A protein surface built from helices poses a problem of fit: a binder has to cover the oily side chains along them while accommodating the charged and polar groups in between. Here that surface belongs to a DUF2336 domain-containing protein from Pseudomonadota, and the binder is a 64-residue minibinder that meets it with two helices. Every structure and binding outcome below is a computational prediction, with no experimental measurement behind it.

Target sequence: MTQTDKIKQVSAEILTLCESPNTALQAIHKIIGAGGAGELSWQVVYQRVMADQDVQGAYYLATFAQKIDDLPFDARPLIDMVMAHGDDALKNALLDKLPKQAKEQLSKSDAK

Starting binder: MSERKKRIIRILERMIERFEKWAEKLKREIEESEEVDEELAEEVAMLQFILRMLRIFKEFFESQ

The two are predicted to dock like this:
Amino acid sequence: MTQTDKIKQVSAEILTLCESPNTALQAIHKIIGAGGAGELSWQVVYQRVMADQDVQGAYYLATFAQKIDDLPFDARPLIDMVMAHGDDALKNALLDKLPKQAKEQLSKSDAK
Amino acid sequence: MSERKKRIIRILERMIERFEKWAEKLKREIEESEEVDEELAEEVAMLQFILRMLRIFKEFFESQ
């Protein structure tokens, strides 16, 4: 099997998996990793969200980190941005997606 | 630019095209609905962010 054949196979898998955002994210993670720059690629997105103070983007990246284990950024600054600057609907949506332990840590920080 | 990098860029372009079509289909479903569908609107917003990510990824690979 040639490298071209493997790339074609991954492309076909992506097209099949694009029926939901969750399966699409897994496929995207695979393809940029196959390109050899997956870690740096995610970090570019992270840095742009932080630099632009993109609260909506911060929400999405934080929720993606719940779905994909090995994302190369810390979700805590993203969560803090949403909780500090997001509207109530966005903050509640984030809290609904966070695990109990993360919510407990946020409550402790807010007590200060 | 390496042949592997060119192939990854082409795959990202196809994904962008597919997700643009997907988002447009959902937008039409929202417009044809008589009632607001908050879940569908959220899905469209997430797809738009994923498209923005894909374009950033493509730009990054092109700059390498």

Each step mutates the current lead, meaning the best binder so far. Residues belong to the binder unless identified as the target's.

## Step 1: Positions 4, 22 and 61

Would Arg4→Ala + Trp22→Arg + Phe61→Val cost the binder its grip? Yes, the predicted grip loosens greatly, and the starting design stays.

Ala4 loses arginine's hydrogen bond to the backbone of target Ala34, and Val61 gives up contact with target Ile32, Gly35 and Ala37. Arg22 trades tryptophan's packing along target Cys18 to Pro21 for a backbone hydrogen bond to target Glu19. Their separate effects cannot be told apart here.

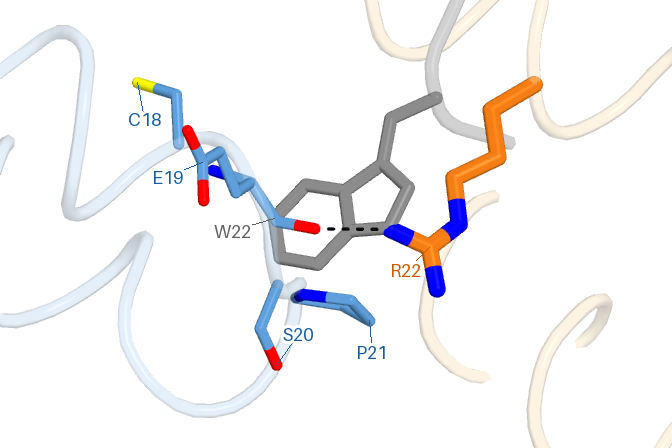
Trp22→Arg beside target Cys18 to Pro21, with the old side chain gray, the new one orange and target residues blue. In every panel, a dashed line is a polar contact in that particular model; the text follows the consensus of the predictions, so the two can differ.

## Step 2: Mostly the second helix

How should Ile8→Val + Arg52→Asn + Glu59→Tyr + Phe61→His rank against the current lead? Far below it in predicted binding.

Neutral Asn52 loses the salt bridge to target Asp54, and His61 sets a more polar ring against target Ile32 and Ala37. Either could hurt. Val8 keeps isoleucine's partners, while position 59, marginal before, makes no lasting contact.

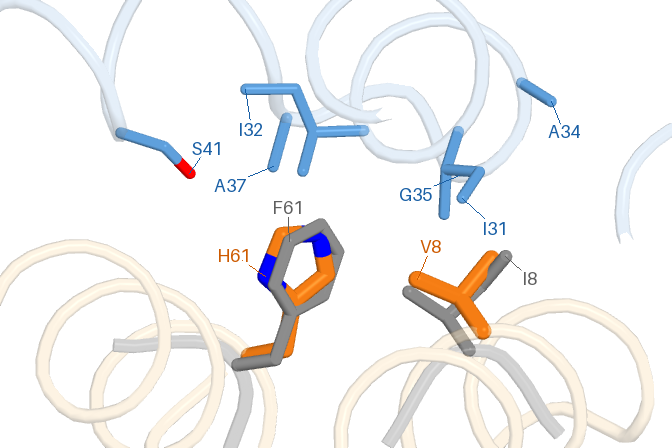
Phe61→His and Ile8→Val near target Ile31, Ile32, Gly35 and Ala37.

## Step 3: Smaller hydrophobic side chains

Does Ile8→Val + Phe60→Val + Phe61→Leu leave binding unchanged? No, predicted binding goes up, and this becomes the current lead.

Val60 still reaches target Leu40, Ser41 and Val44, Leu61 retains target Ile32 and Gly35, and Val8 adds target Ala34. This end of the site apparently has no need of aromatic bulk, though no single mutation can take the credit.

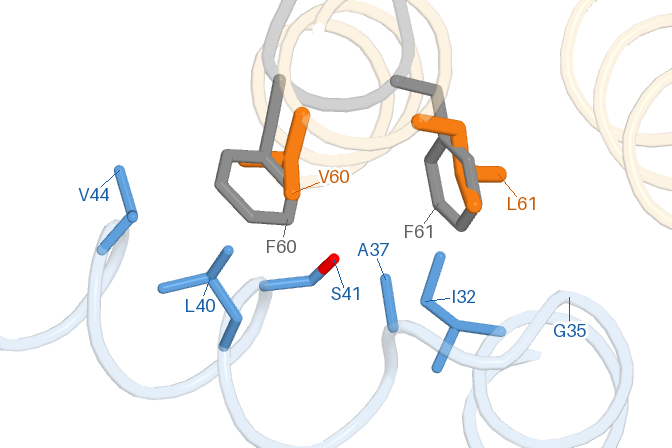
Phe60→Val and Phe61→Leu near target Ile32, Gly35, Leu40 and Val44.

## Step 4: Positions 19, 22, 60 and 61

Would Phe19→Leu + Trp22→Arg + Val60→His + Leu61→Ile loosen the binder's hold? Yes, the modelled hold is much weaker, so the set is dropped.

Leu19 keeps its partners, and Arg22 again swaps packing for a hydrogen bond. His60 leaves target Leu40 and Ser41 for Glu39, Ile61 moves from target Ile32 and Gly35 to Leu40, and the unchanged Val8 loses its packing. That rearranged patch is a plausible cause.

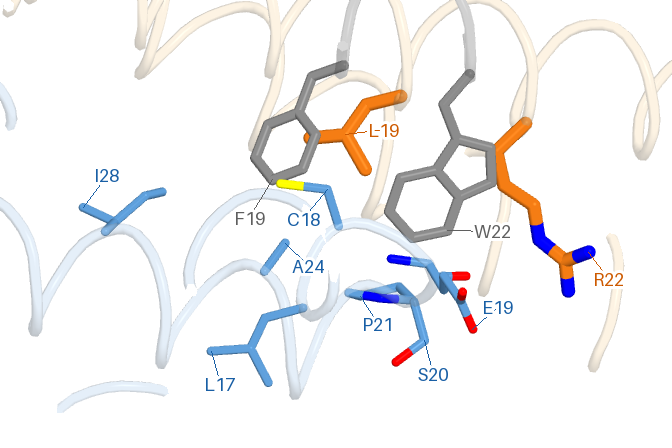
Trp22→Arg and Phe19→Leu beside target Cys18, Glu19, Pro21 and Ala24.

## Step 5: Positions 4, 22 and 57

Where does Arg4→Ala + Trp22→Arg + Phe57→Met rank? Far below the current lead in computed binding.

Met57 keeps target Ile28 and Val45 but trades target Ile32, Ser41 and Trp42 for Leu40. Ala4 leaves target Ala34, and Arg22 bonds to the backbone as before. The whole binder also shifts, pulling Ile11 off target Ile31, so the loss may reflect overall seating more than any one side chain.

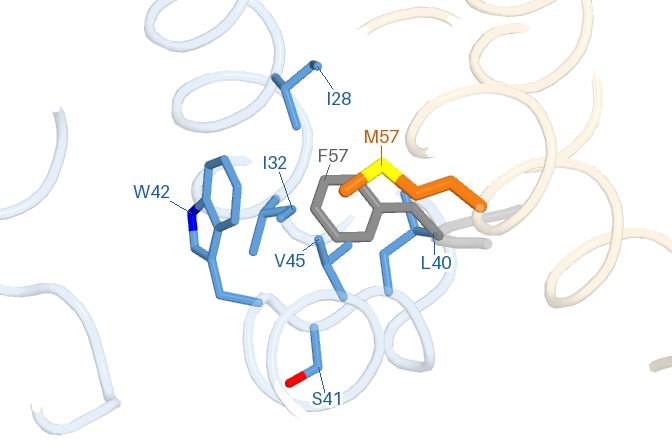
Phe57→Met among target Ile28, Ile32, Leu40, Trp42 and Val45.

## Step 6: Charge and size together

Is binding the same after Lys5→Glu + Arg18→Gln + Ile56→Thr + Leu61→Val? No, it is predicted to fall steeply, and the current lead stands.

The variant cannot be placed reliably, so its contacts are unknown. Previously Ile56 lay against target Val44, Val45 and Arg48, Arg18 against target Leu15 and Cys18, and Leu61 against target Ile32 and Gly35. Shorter or more polar replacements might cover these surfaces poorly.

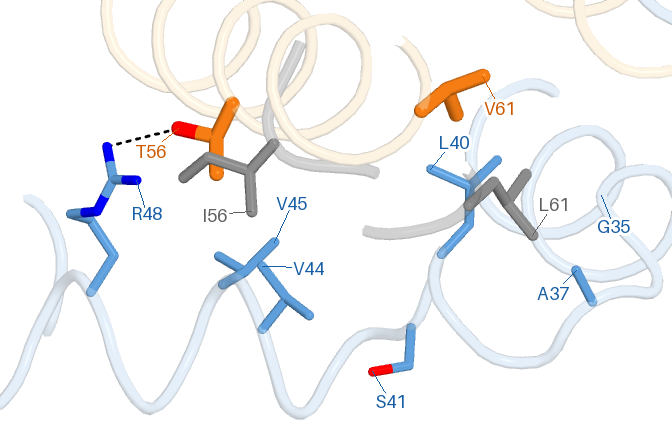
Ile56→Thr and Leu61→Val with target Gly35, Val44, Val45 and Arg48.

## Step 7: Positions 50, 56 and 57

Would an Ile50→Met + Ile56→Trp + Phe57→Ser variant lose grip? Yes, its predicted grip is far looser, and it is set aside.

Phe57 sat among target Ile28, Ile32, Ser41, Trp42 and Val45, whereas small, polar Ser57 reaches only target Leu40. Met50 finds new partners, including target Leu25, and Trp56 reaches target Val49, but these probably cannot repay the emptying of a largely hydrophobic pocket.

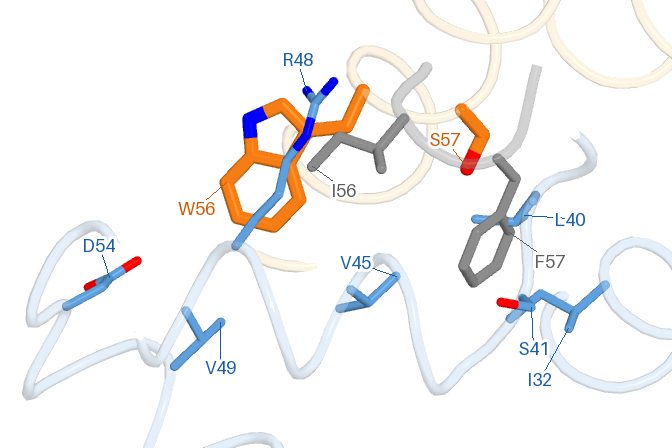
Ile56→Trp and Phe57→Ser near target Ile32, Leu40, Val45 and Arg48.

## Step 8: Valine at 19

How does Phe19→Val compare with the current lead? It ranks far lower in modelled binding and is not kept.

From the first helix, phenylalanine spans target Cys18 and Ala24, while valine reaches only the cysteine. Nearby Trp22 loses that cysteine too. The ring's reach seems to matter more than the salt bridge that appears between Lys5 and target Glu39.

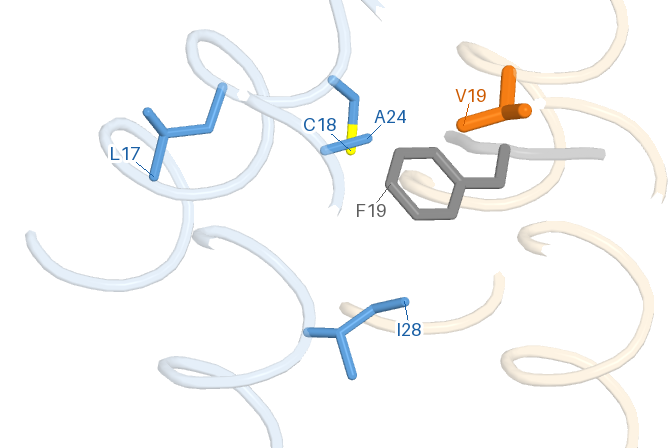
Phe19→Val beside target Leu17, Cys18, Ala24 and Ile28.

## Step 9: Positions 5, 7, 45 and 57

Does Lys5→Leu + Arg7→Glu + Ala45→Arg + Phe57→Met leave binding where it was? No, computed binding improves, and all four mutations join the current lead.

This time flexible, nonpolar Met57 keeps all of phenylalanine's pocket partners. Glu7 gains contact with target Ile7, while Leu5 and Arg45 only graze the surface. Elsewhere Glu42 hydrogen-bonds to target Tyr60, and Leu12 meets target Ile32 as Leu61 lets it go. The gain belongs to the set as a whole.

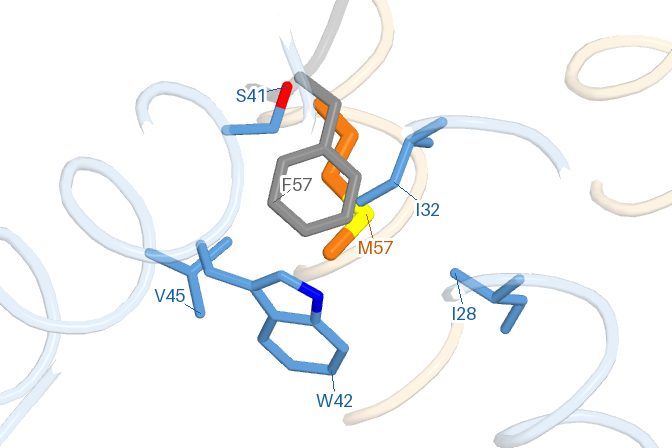
Phe57→Met among target Ile28, Ile32, Ser41, Trp42 and Val45.

## Step 10: Leucine at 53

Would Met53→Leu weaken the grip? No, the expected grip stays about the same, and Met53 remains.

Leucine keeps target Trp42 and Val45 and exchanges target Phe64 for Ile28. A similarly sized hydrophobic side chain seems to do much the same job.

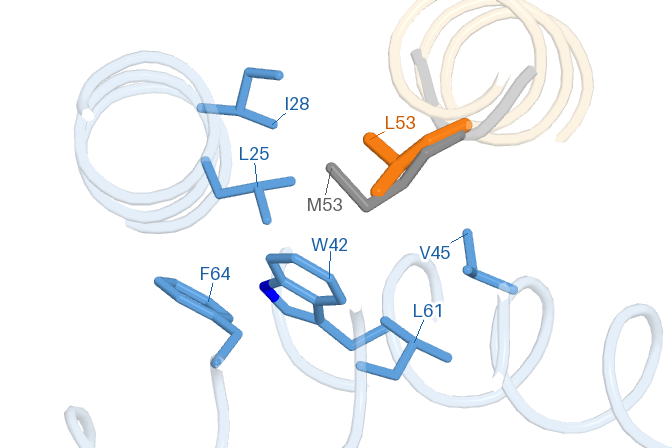
Met53→Leu among target Ile28, Trp42, Val45 and Phe64.

## Step 11: Tryptophan at 59

How should Glu59→Trp be ranked? About level with the current lead in predicted binding, so Glu59 stays.

The glutamate forms a salt bridge with target Arg48, and tryptophan finds no stable partner. That bridge appears to contribute little, as is common where water competes for the charges.

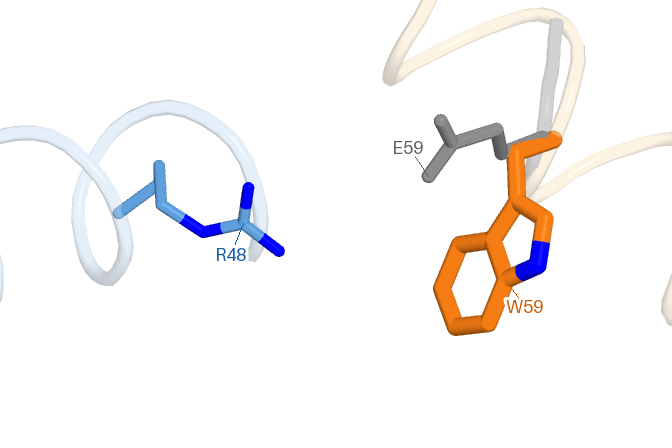
Glu59→Trp beside target Arg48.

## Step 12: Aspartate at 49

Is binding unaffected by Phe49→Asp? No, predicted binding drops sharply, and the mutation is discarded.

Phe49 nestles among target Val49, Gly57, Tyr60, Leu61 and Phe64. The variant has no trustworthy bound arrangement, but replacing a large ring with a short, charged group would likely sacrifice packing and make this oily patch costly to bury.

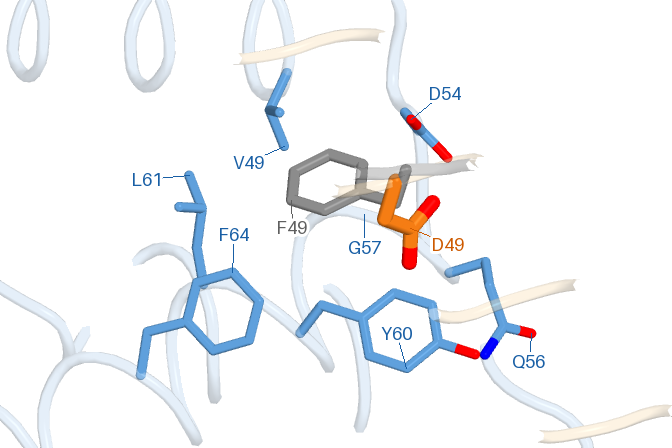
Phe49→Asp, laid onto the earlier design's pose, near target Val49, Tyr60, Leu61 and Phe64.

## Step 13: Arginine at 22

Would Trp22→Arg alone loosen the grip? No, the modelled grip tightens, and Arg22 enters the current lead.

Tryptophan's contact with target Glu19, Ser20 and Pro21 gives way to a hydrogen bond to the backbone of target Glu19, and Arg4 regains its bond to target Ala34. A flexible hydrogen-bond donor may suit this polar edge. The losses in steps 1, 4 and 5 therefore probably arise from the accompanying mutations or the earlier sequence context.

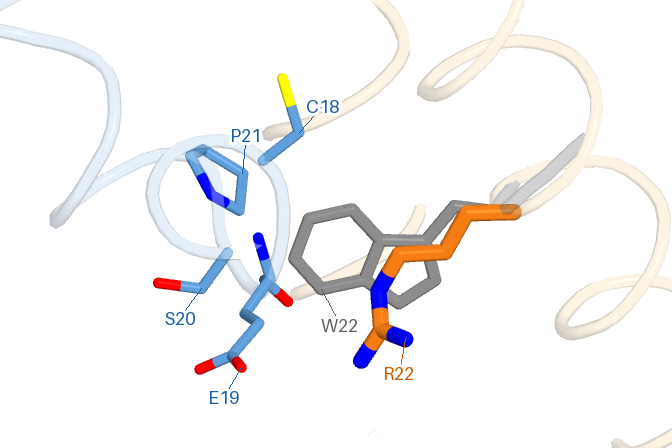
Trp22→Arg beside target Cys18, Glu19, Ser20 and Pro21.

## Step 14: Mostly the first helix

Where does Val8→Ala + Arg14→Glu + Phe19→Ile + Glu42→Asp belong in the ranking? Below the current lead in predicted binding.

Ala8 only brushes target Ile7, Ile31 and Gly35, which valine covered, and Ile19 loses the ring's contacts. Glu14 and Asp42 forfeit hydrogen bonds to target Ser11 and Tyr60, respectively. Every replacement is shorter, so lost reach may be the common thread.

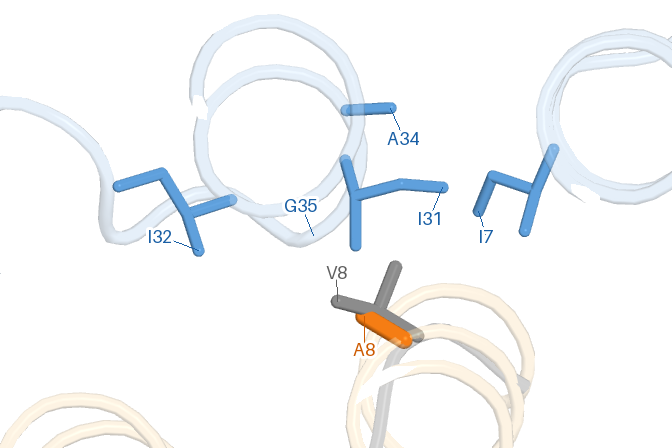
Val8→Ala near target Ile7, Ile31 and Gly35.

## Step 15: Positions 8, 46 and 53

Does Val8→Leu + Met46→Gly + Met53→Glu leave binding unchanged? No, computed binding falls a long way, and none is kept.

Glycine removes the side chain that bridged target Pro21, Asn22, Tyr60 and Phe64, and it may destabilize the helix. Glu53 gains a salt bridge to target Arg48 but abandons target Ile28, Trp42 and Phe64, while Leu8 retains only target Ile7. The lost packing likely outweighs the new charge pair.

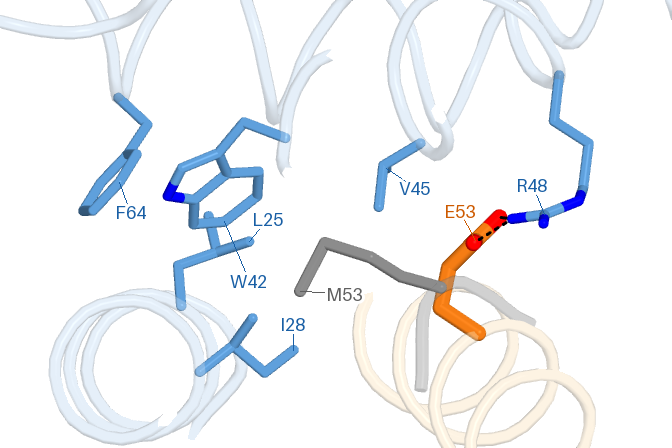
Met53→Glu among target Ile28, Trp42, Val45, Arg48 and Phe64.

## Step 16: Glutamate at 47

Would Leu47→Glu cost any grip? Yes, the predicted grip loosens, so Leu47 stays.

Leucine rests against target Pro21, where glutamate makes no lasting contact. Met46 and Ile50 also lose target Phe64, suggesting that Leu47 helps support its neighbors' packing.

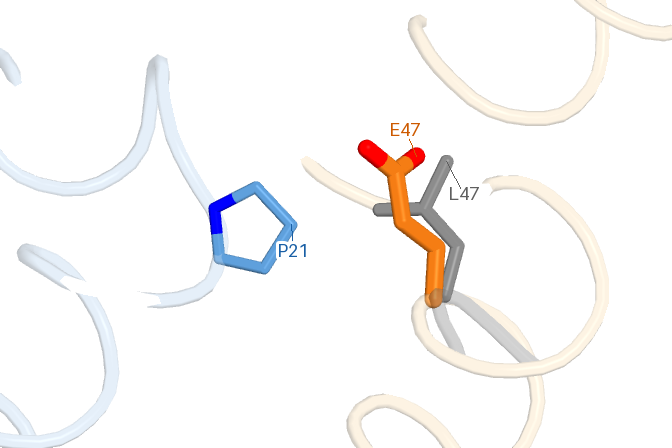
Leu47→Glu beside target Pro21.

## Step 17: Positions 18, 42 and 49

How does Arg18→Val + Glu42→Gln + Phe49→Val rank? Far below the current lead in modelled binding.

Val18 keeps arginine's partners, but Gln42 loses the hydrogen bond to target Tyr60, and Val49 no longer reaches target Val49, Leu61 or Phe64. Read alongside step 12, this suggests that binder position 49 needs size as well as hydrophobicity, although valine is not tested alone.

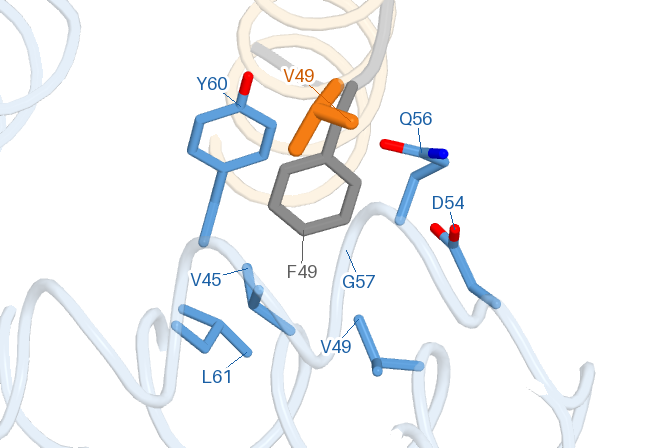
Phe49→Val near target Val49, Gln56, Gly57, Tyr60 and Leu61.

## Step 18: Positions 14, 19 and 45

Does binding hold steady with Arg14→Met + Phe19→Leu + Arg45→Asn? No, it is predicted to decline, and the current lead stands.

Met14 loses arginine's hydrogen bond to target Ser11 and its contact with target Ile14. Leu19 keeps target Cys18 but misses Pro21 and Ala24. Position 45 is peripheral either way, making the other two the likelier causes.

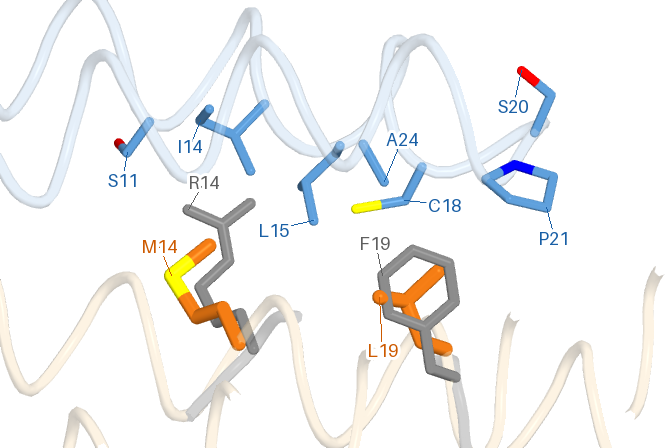
Phe19→Leu and Arg14→Met near target Ser11, Ile14, Cys18, Pro21 and Ala24.

## What this target wants

The best design is the one from step 13, predicted to bind far better than the start. It carries Lys5→Leu + Arg7→Glu + Ile8→Val + Trp22→Arg + Ala45→Arg + Phe57→Met + Phe60→Val + Phe61→Leu.

Final binder: MSERLKEVIRILERMIERFEKRAEKLKREIEESEEVDEELAEEVRMLQFILRMLRIMKEVLESQ

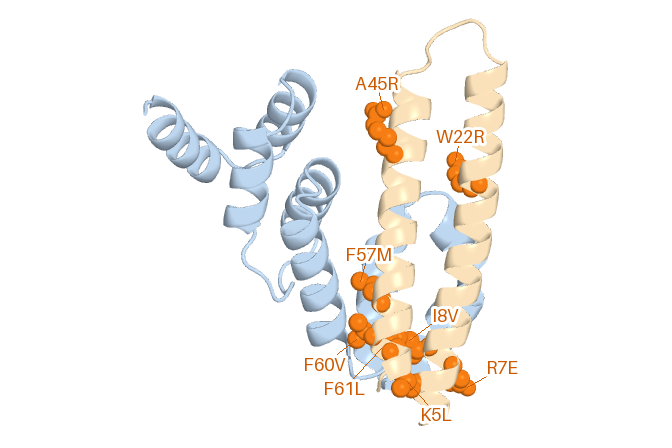
The final complex, with the target pale blue, the binder pale orange and side chains that differ from the start as orange spheres.

The predictions favor a hydrophobic face anchored by two rings: Phe19 against target Cys18, Pro21 and Ala24, and Phe49 in the patch around target Tyr60 and Phe64. Single mutations support both, along with leucine at 47 and either methionine or leucine at 53. Combined mutations point, less firmly, to Met46, Ile56 and a large nonpolar residue at 57, with valine sufficient at 8 and 60 and leucine at 61.

Around that face, the predictions favor arginine at 22, bonded to the target's backbone. The polar contacts of Arg4, Arg14, Glu42 and Arg52 look worth keeping, though none is tested alone, while the salt bridge at 59 seems dispensable. The changes to avoid, on this computed evidence, are shrinking the anchor rings, stripping the side chains at 46 or 57, and placing acidic residues at 47, 49 or probably 53.